The starting design is a 79-residue minibinder that rests two helices against a mostly helical face of its target, the chemotaxis protein CheY or a CheY-like receiver domain. All structures and effects on binding described here are computed predictions, not measurements.

Target sequence: MGQSAELQGRRILVVEDDYLVAQSLCALLEEAGATIVGPFGWADEALKFVEAHRDAFDSAVLDVDLHGEKSYPIADWLAGRDVRFVFTTGYGADALDPGYLRYPRCEKPFDVRNLFVALTSS

Starting binder: SEEAREHRRLLARVFRLQKRAARRIFRGAREKGEEIDIPGLHRKMVKLLREQFPSVTEAEAEEIVRRAIAEVREEFARQ

The two are predicted to dock like this:
């Protein structure tokens, strides 16, 4: 119940290809005190943004599939700069390629507490 | 009962979240000069709400989303 500020001060990049899911996710994160960067629905737009605005965010939530493309280039960019991120997967869980299984992930519809823990644990 | 009170508190939290999500959607549409398909938005929000909160019944979800959209729509109409 006293969880409304759990993400206070965080600046969270959101990359999600479903518009309504993106806005619902952003609402959840904002309710917990975060500032949203994005949301971005397309991998190329998100990648251009992170390359141009490296300091705009401190963590990210990445949909694995973005209109049929994997978000791996964005994940690689983030990991290369030690930016924390969590993958989200859809119903029936899309398989992550083996090299990406070490990253945190939450299945949709995501457990809010698991998502927040993944974003704040280190 | 205690369970009923907990459920009502859940519904109140869910309602606040739906209004926040609706505000983001209405703001985005206004910024882009786009109109919102209200019946379509309602259906999609109900579906997502029930997936995220399985203990919320269909009737409760329908009412929560309807009221959230109506209130936010009124908020934006005053501007």
């Amino acid at each position: 119940m006293g969880q409304s500020a759990e993400l206070q001060g965080r600046r969270i990049l959101v990359v999600e290809d479903d518009y309504l899911v993106a806005q619902s996710l952003c609402a959840l994160l904002e309710e917990a005190g975060a500032t949203i960067v994005g949301p971005f629905g397309w991998a190329d737009e998100a990648l251009k943004f992170v390359e141009a605005h490296r300091d705009a965010f401190d963590s990210a939530v990445l949909d694995v599939d973005l209109h049929g493309e994997k978000s791996y280039p964005i994940a690689d960019w983030l990991a290369g700069r030690d930016v924390r991120f969590v993958f989200t997967t859809g119903y029936g869980a899309d398989a992550l390629d083996p090299g990406y299984l070490r990253y945190p992930r939450c299945e949709k519809p995501f457990d809010v507490r698991n998502l927040f823990v993944a974003l704040t644990s280190s | 009962s205690e369970e009923a009170r907990e459920h009502r508190r859940l519904l109140a939290r869910v309602f606040r979240l739906q209004k926040r999500a609706a505000r983001r959607i209405f703001r985005g549409a206004r910024e882009k000069g786009e109109e919102i398909d209200i019946p379509g938005l309602h259906r999609k929000m109900v579906k997502l709400l029930r997936e995220q909160f399985p203990s919320v019944t269909e009737a409760e979800a329908e009412e929560i989303v309807r009221r959230a959209i109506a209130e936010v729509r009124e908020e934006f109409a005053r501007q």

The binder's first helix lies along the target from Tyr19 to Glu31, and its second meets target Leu20, Val21, Ser24 and Pro109. Each design makes one replacement in the parent, the best binder up to that point.

R20Y replaces a first-helix arginine that lies against target Ala27 and Glu30 and forms a salt bridge with Glu31. The change greatly decreases the binder's predicted affinity. No reliable pose emerges, so the tyrosine's contacts are unknown, but the loss of positive charge beside two glutamates is a likely cause.

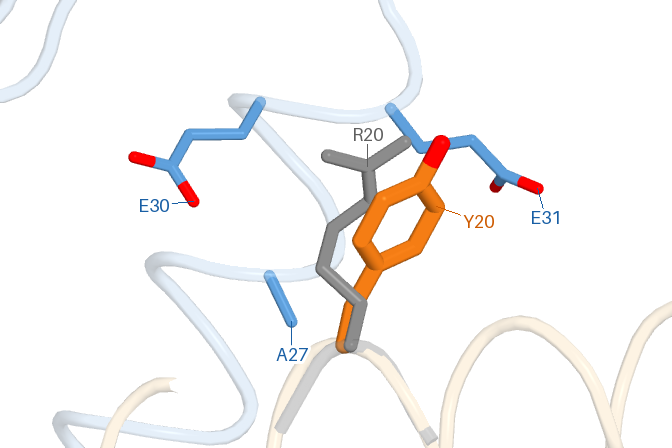
R20Y, with the old side chain in gray, the new one in orange and target Ala27, Glu30 and Glu31 in blue. Here and below, any dashes link polar atoms that lie close in one sampled model; the text goes by what most predictions agree on, which may be fewer bonds.

One turn along, R24V replaces an arginine that hydrogen-bonds to target Gln23, contacts Cys26 and Ala27, and pairs with Glu30. With R24V, the binder is expected to bind far less avidly. Its placement is uncertain, but a short, nonpolar valine can supply neither polar interaction, which probably contributes.

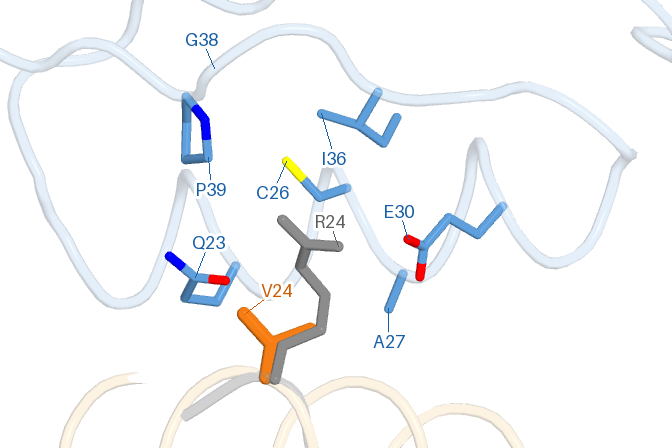
R24V laid onto the parent's pose, near target Gln23, Cys26, Ala27 and Glu30.

R20V puts a small, branched side chain in place of the arginine paired with target Glu31. The result is a steep decline in modelled binding. Val20 touches only target Ala27. Since both a large and a small neutral residue do poorly, the position appears to need arginine's charge and reach.

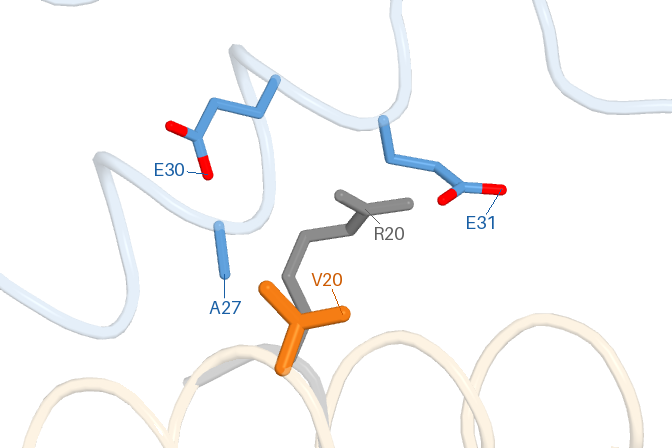
R20V beside target Ala27, Glu30 and Glu31.

I25L alters a first-helix isoleucine nestled against target Tyr19, Leu20 and Gln23. The change decreases predicted affinity. Leucine meets the same residues, so the contacts do not explain the loss; isoleucine's branching may simply fit better.

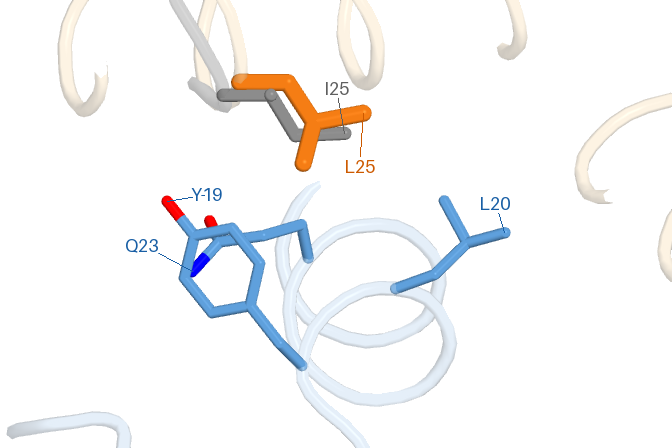
I25L among target Tyr19, Leu20 and Gln23.

A21S adds a hydroxyl to a first-helix alanine that grazes target Gln23, Ser24 and Ala27. With A21S, the binder is expected to bind much as before. Serine's contact is equally faint, suggesting that the hydroxyl finds no useful partner.

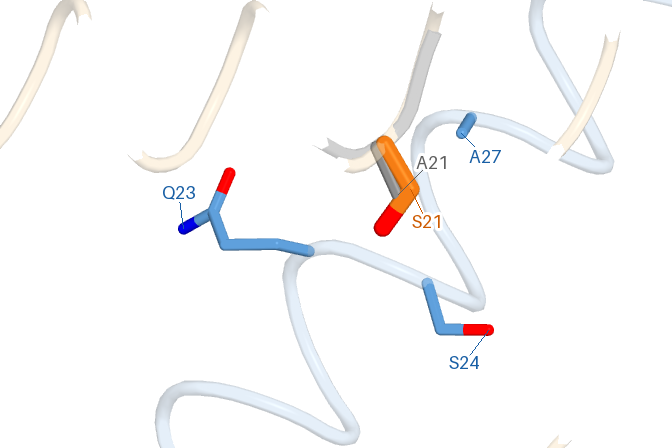
A21S near target Gln23, Ser24 and Ala27.

In the second helix, K44T shortens a lysine that leans on target Leu20. It brings no real shift in predicted binding. Threonine keeps the contact, which apparently requires neither length nor charge. The starting design is still the parent.

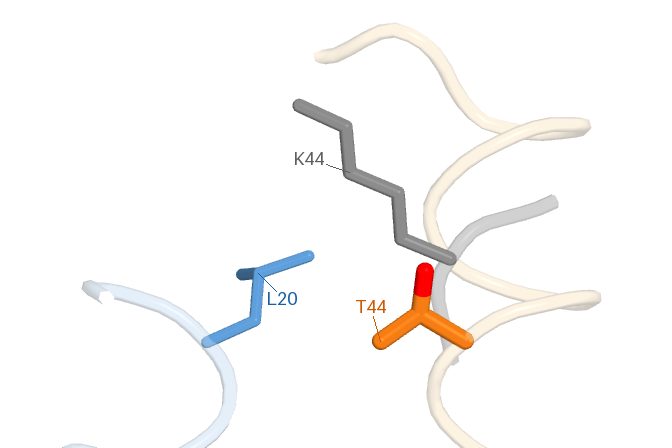
K44T beside target Leu20.

G28N gives a side chain to a first-helix glycine that only brushes target Tyr19. The change increases predicted affinity, and this design becomes the parent. Asn28 hydrogen-bonds to Tyr19, a gain that seems to outweigh the packing lost between binder Arg24 and target Gln23 and between binder Lys44 and target Leu20.

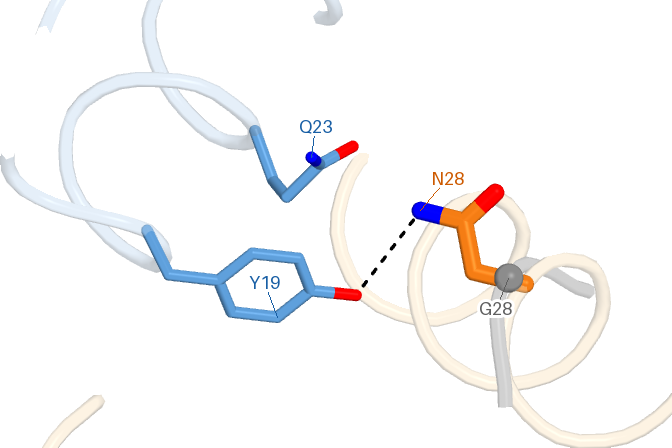
G28N with target Tyr19 and Gln23.

R24L replaces the arginine that, in this parent, hydrogen-bonds to target Gln23, touches Cys26 and forms a salt bridge with Glu30. With leucine, the binder is predicted to bind far less avidly. It cannot be placed with confidence. A hydrophobic residue longer than valine seems no better a substitute for the charged guanidinium group.

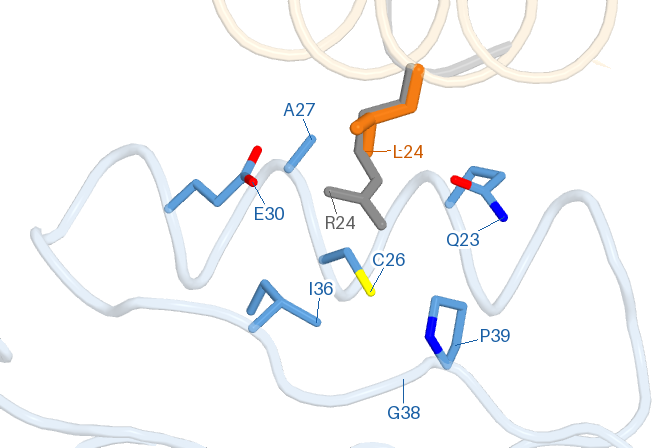
R24L laid onto the parent's pose, near target Gln23, Cys26, Ala27 and Glu30.

M45Y exchanges a second-helix methionine that rests on target Leu20. What follows is a large decline in computed binding. Tyr45 still meets Leu20, now joined by binder Leu41 and Lys44. Meanwhile, binder Gln52 moves its hydrogen bond from target Ser24 to the Phe110 backbone, and binder Arg24 loses its packing against target Glu30. The rigid ring may shift the helices where flexible methionine fits easily.

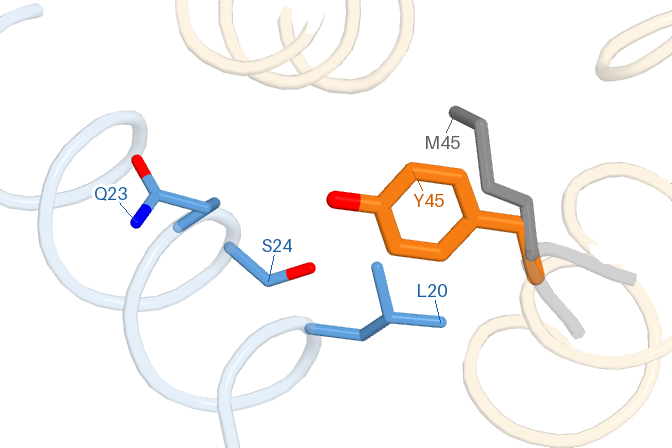
M45Y near target Leu20, Gln23 and Ser24.

A21V enlarges the alanine that skims target Gln23, Ser24 and Ala27. The change leaves predicted affinity essentially unaltered. Val21 settles against Ser24, and binder Leu17 and Arg24 gain contact with Ala27. Target Glu31 loses its contact with binder Leu17 and its salt bridges to Arg16 and Arg20, the latter pairing with target Glu30 instead. Gains and losses plausibly cancel, and the parent is kept.

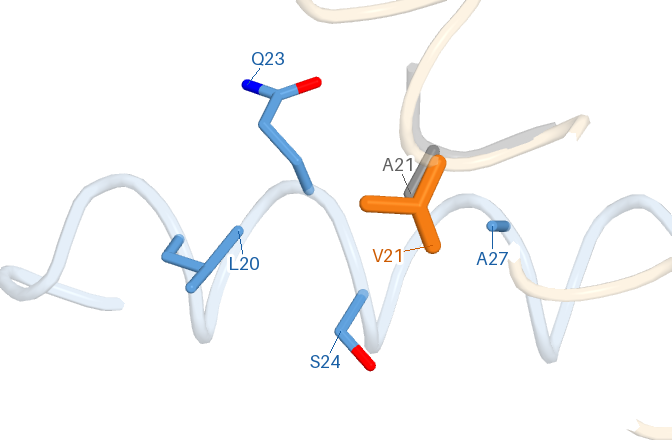
A21V with target Leu20, Gln23, Ser24 and Ala27.

R13Y replaces a first-helix arginine that scarcely reaches target Val112. With R13Y, the binder is expected to bind more avidly, and the replacement is carried forward alongside G28N. Tyr13 lies against target Met1 and Glu31, while binder Leu10, Arg16 and Phe53 gain packing against target Met1, Glu31 and Val112, respectively. The ring probably helps seat this end of the interface, although binder Arg24 gives up packing against target Glu30 and binder Gln52 loses its hydrogen bond to target Ser24.

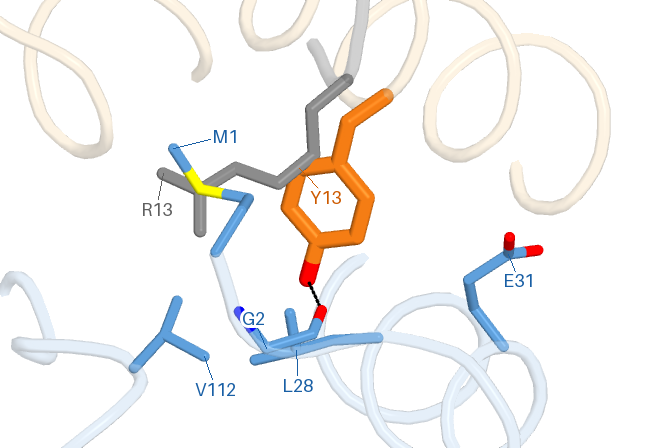
R13Y among target Met1, Leu28, Glu31 and Val112.

R24G removes the side chain that engages target Gln23, Cys26 and Glu30. The result is a decline in predicted binding. The Gly24 backbone hydrogen-bonds to target Tyr19, against which binder Asn28 now also packs, while binder Leu10 leaves target Met1. The Tyr19 contacts may partly offset the missing arginine, making the loss milder than with valine or leucine, though those had different parents.

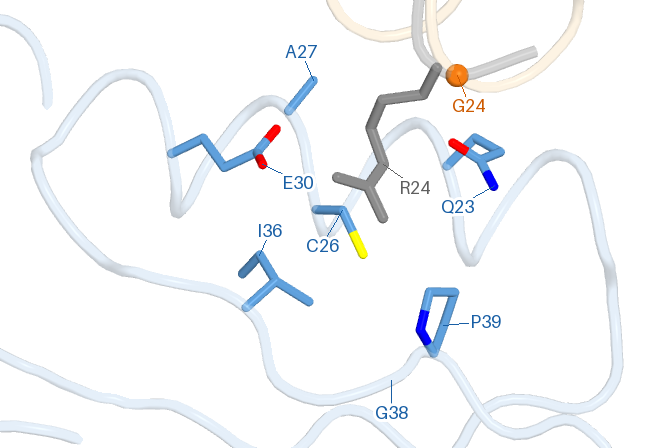
R24G near target Gln23, Cys26, Ala27 and Glu30.

R16K changes a first-helix arginine that both lies against target Glu31 and forms a salt bridge with it. The change greatly decreases modelled affinity. Lys16 makes no lasting contact, and binder Leu10 and Tyr13 part from target Met1 and Glu31, respectively. Charge alone appears insufficient, perhaps because lysine lacks arginine's reach and its ability to donate paired hydrogen bonds to a carboxylate.

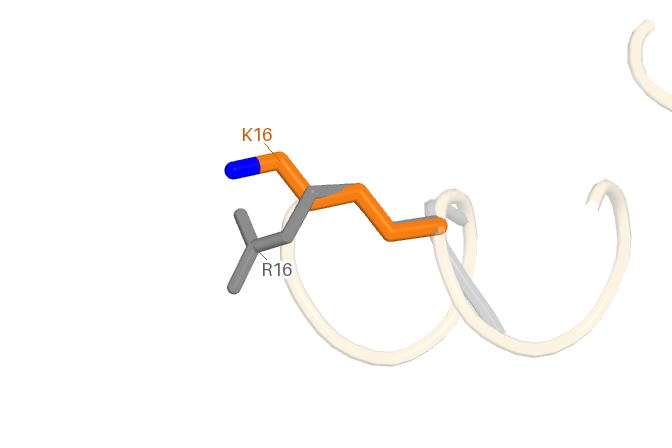
R16K with the parent laid onto the new pose and no target residue near enough to draw.

R24D reverses the charge of the arginine paired with target Glu30. With aspartate, the binder is predicted to bind far less avidly. Asp24 sits close to Glu30, so repulsion probably takes the place of the salt bridge.

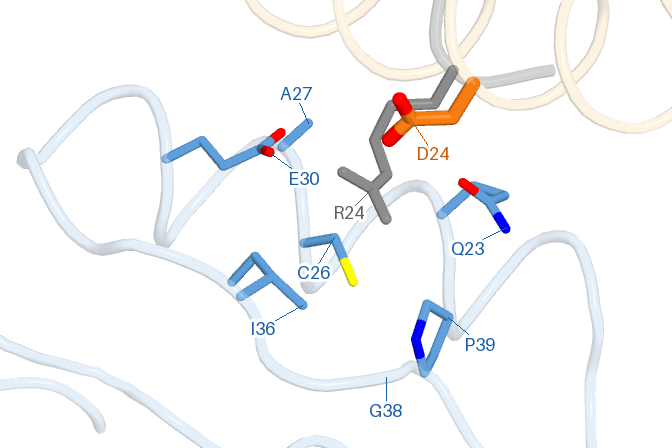
R24D near target Gln23, Cys26, Ala27 and Glu30.

K44R replaces the second-helix lysine, which in this parent only grazes target Leu20. It produces no appreciable shift in computed binding, and the parent stays. Arg44 touches Leu20 just as lightly, although binder Arg24 regains packing against target Glu30. Together with the threonine design, this suggests a peripheral position.

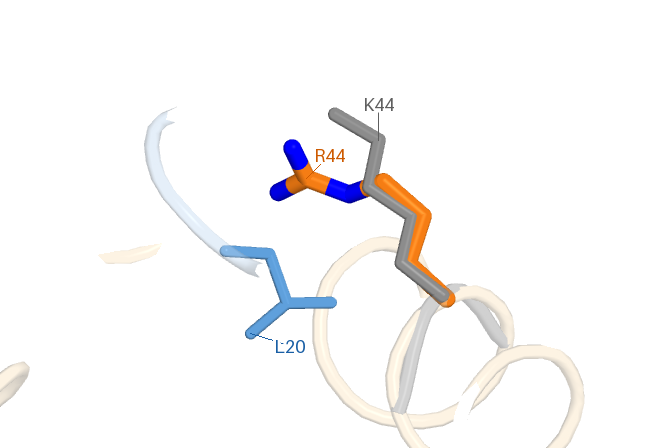
K44R beside target Leu20.

M45Y, now in the parent carrying Tyr13, again replaces the methionine on target Leu20. The change sharply decreases predicted affinity. This time there is no dependable pose, but the same outcome in two parents supports the inference that tyrosine fits poorly here.

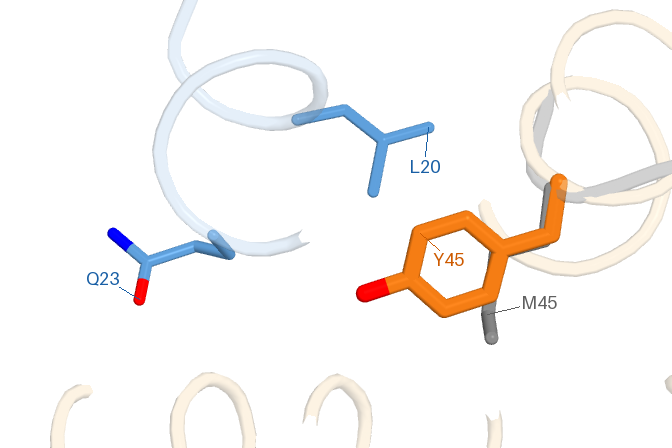
M45Y laid onto the parent's pose, near target Leu20 and Gln23.

E51K reverses the charge of a second-helix glutamate that rests against Pro109 in a target loop. With E51K, the binder is expected to bind much less avidly. Lys51 finds no stable partner, and binder Leu10 and Phe53 lose target Met1 and Val112, respectively. This end of the interface seems to loosen, though contact with an uncharged proline does not explain a preference for glutamate.

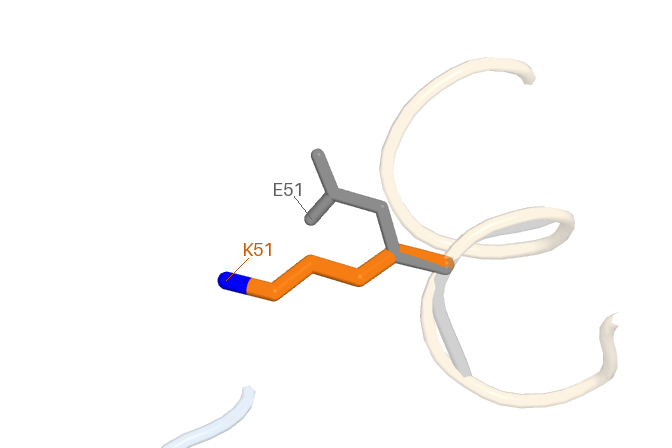
E51K with the parent laid onto the new pose and no target residue near enough to draw.

A21V, also in the Tyr13 parent, replaces the alanine lightly touching target Gln23, Ser24 and Ala27. It gives no clear shift in predicted binding and is not retained. Val21 packs against Gln23 and Ser24, but nonpolar contact with these polar residues apparently adds little.

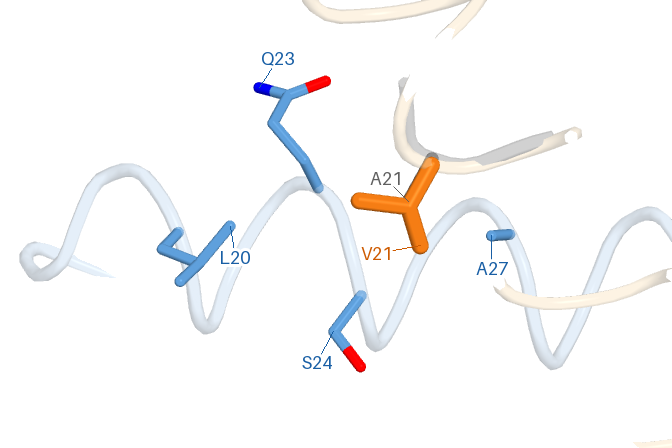
A21V in the Tyr13 parent, with target Leu20, Gln23, Ser24 and Ala27.

The best design therefore carries G28N and R13Y. Its interface is modelled with confidence, and its predicted binding is far better than that of the start.

Final binder: SEEAREHRRLLAYVFRLQKRAARRIFRNAREKGEEIDIPGLHRKMVKLLREQFPSVTEAEAEEIVRRAIAEVREEFARQ

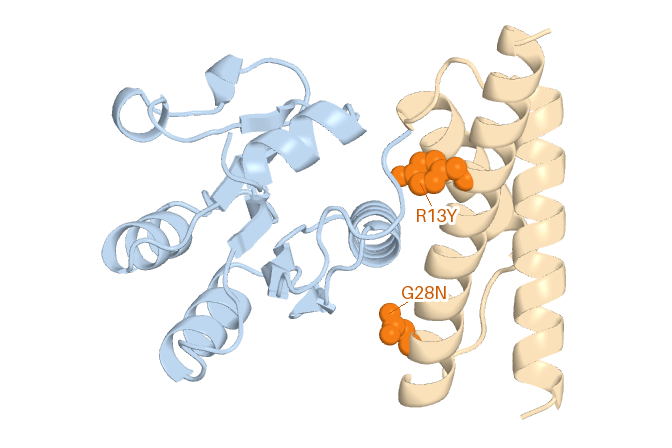
The final complex, with the target in pale blue, the binder in pale orange and the side chains introduced by R13Y and G28N as orange spheres.

Against this target, the predictions favor arginines at binder positions 16, 20 and 24, on successive helical turns facing target Glu30 and Glu31. Flanking them, they favor tyrosine at 13 to cover target Met1 and Glu31, and asparagine at 28 to hydrogen-bond to target Tyr19. The hydrophobic target patch from Tyr19 to Val21 is met by binder Ile25, Met45 and Leu48, while binder Glu51, Gln52 and Phe53 reach target Pro109, Phe110 and Val112. Binder Leu48, Gln52 and Phe53, like Leu10 and Leu17, make contacts but are untested. Positions 21 and 44 accept the modest replacements tried, without predicted gain. The predictions disfavor neutral residues at 20 or 24, an acid at 24, lysine at 16 or 51, tyrosine at 45 and, less severely, leucine at 25.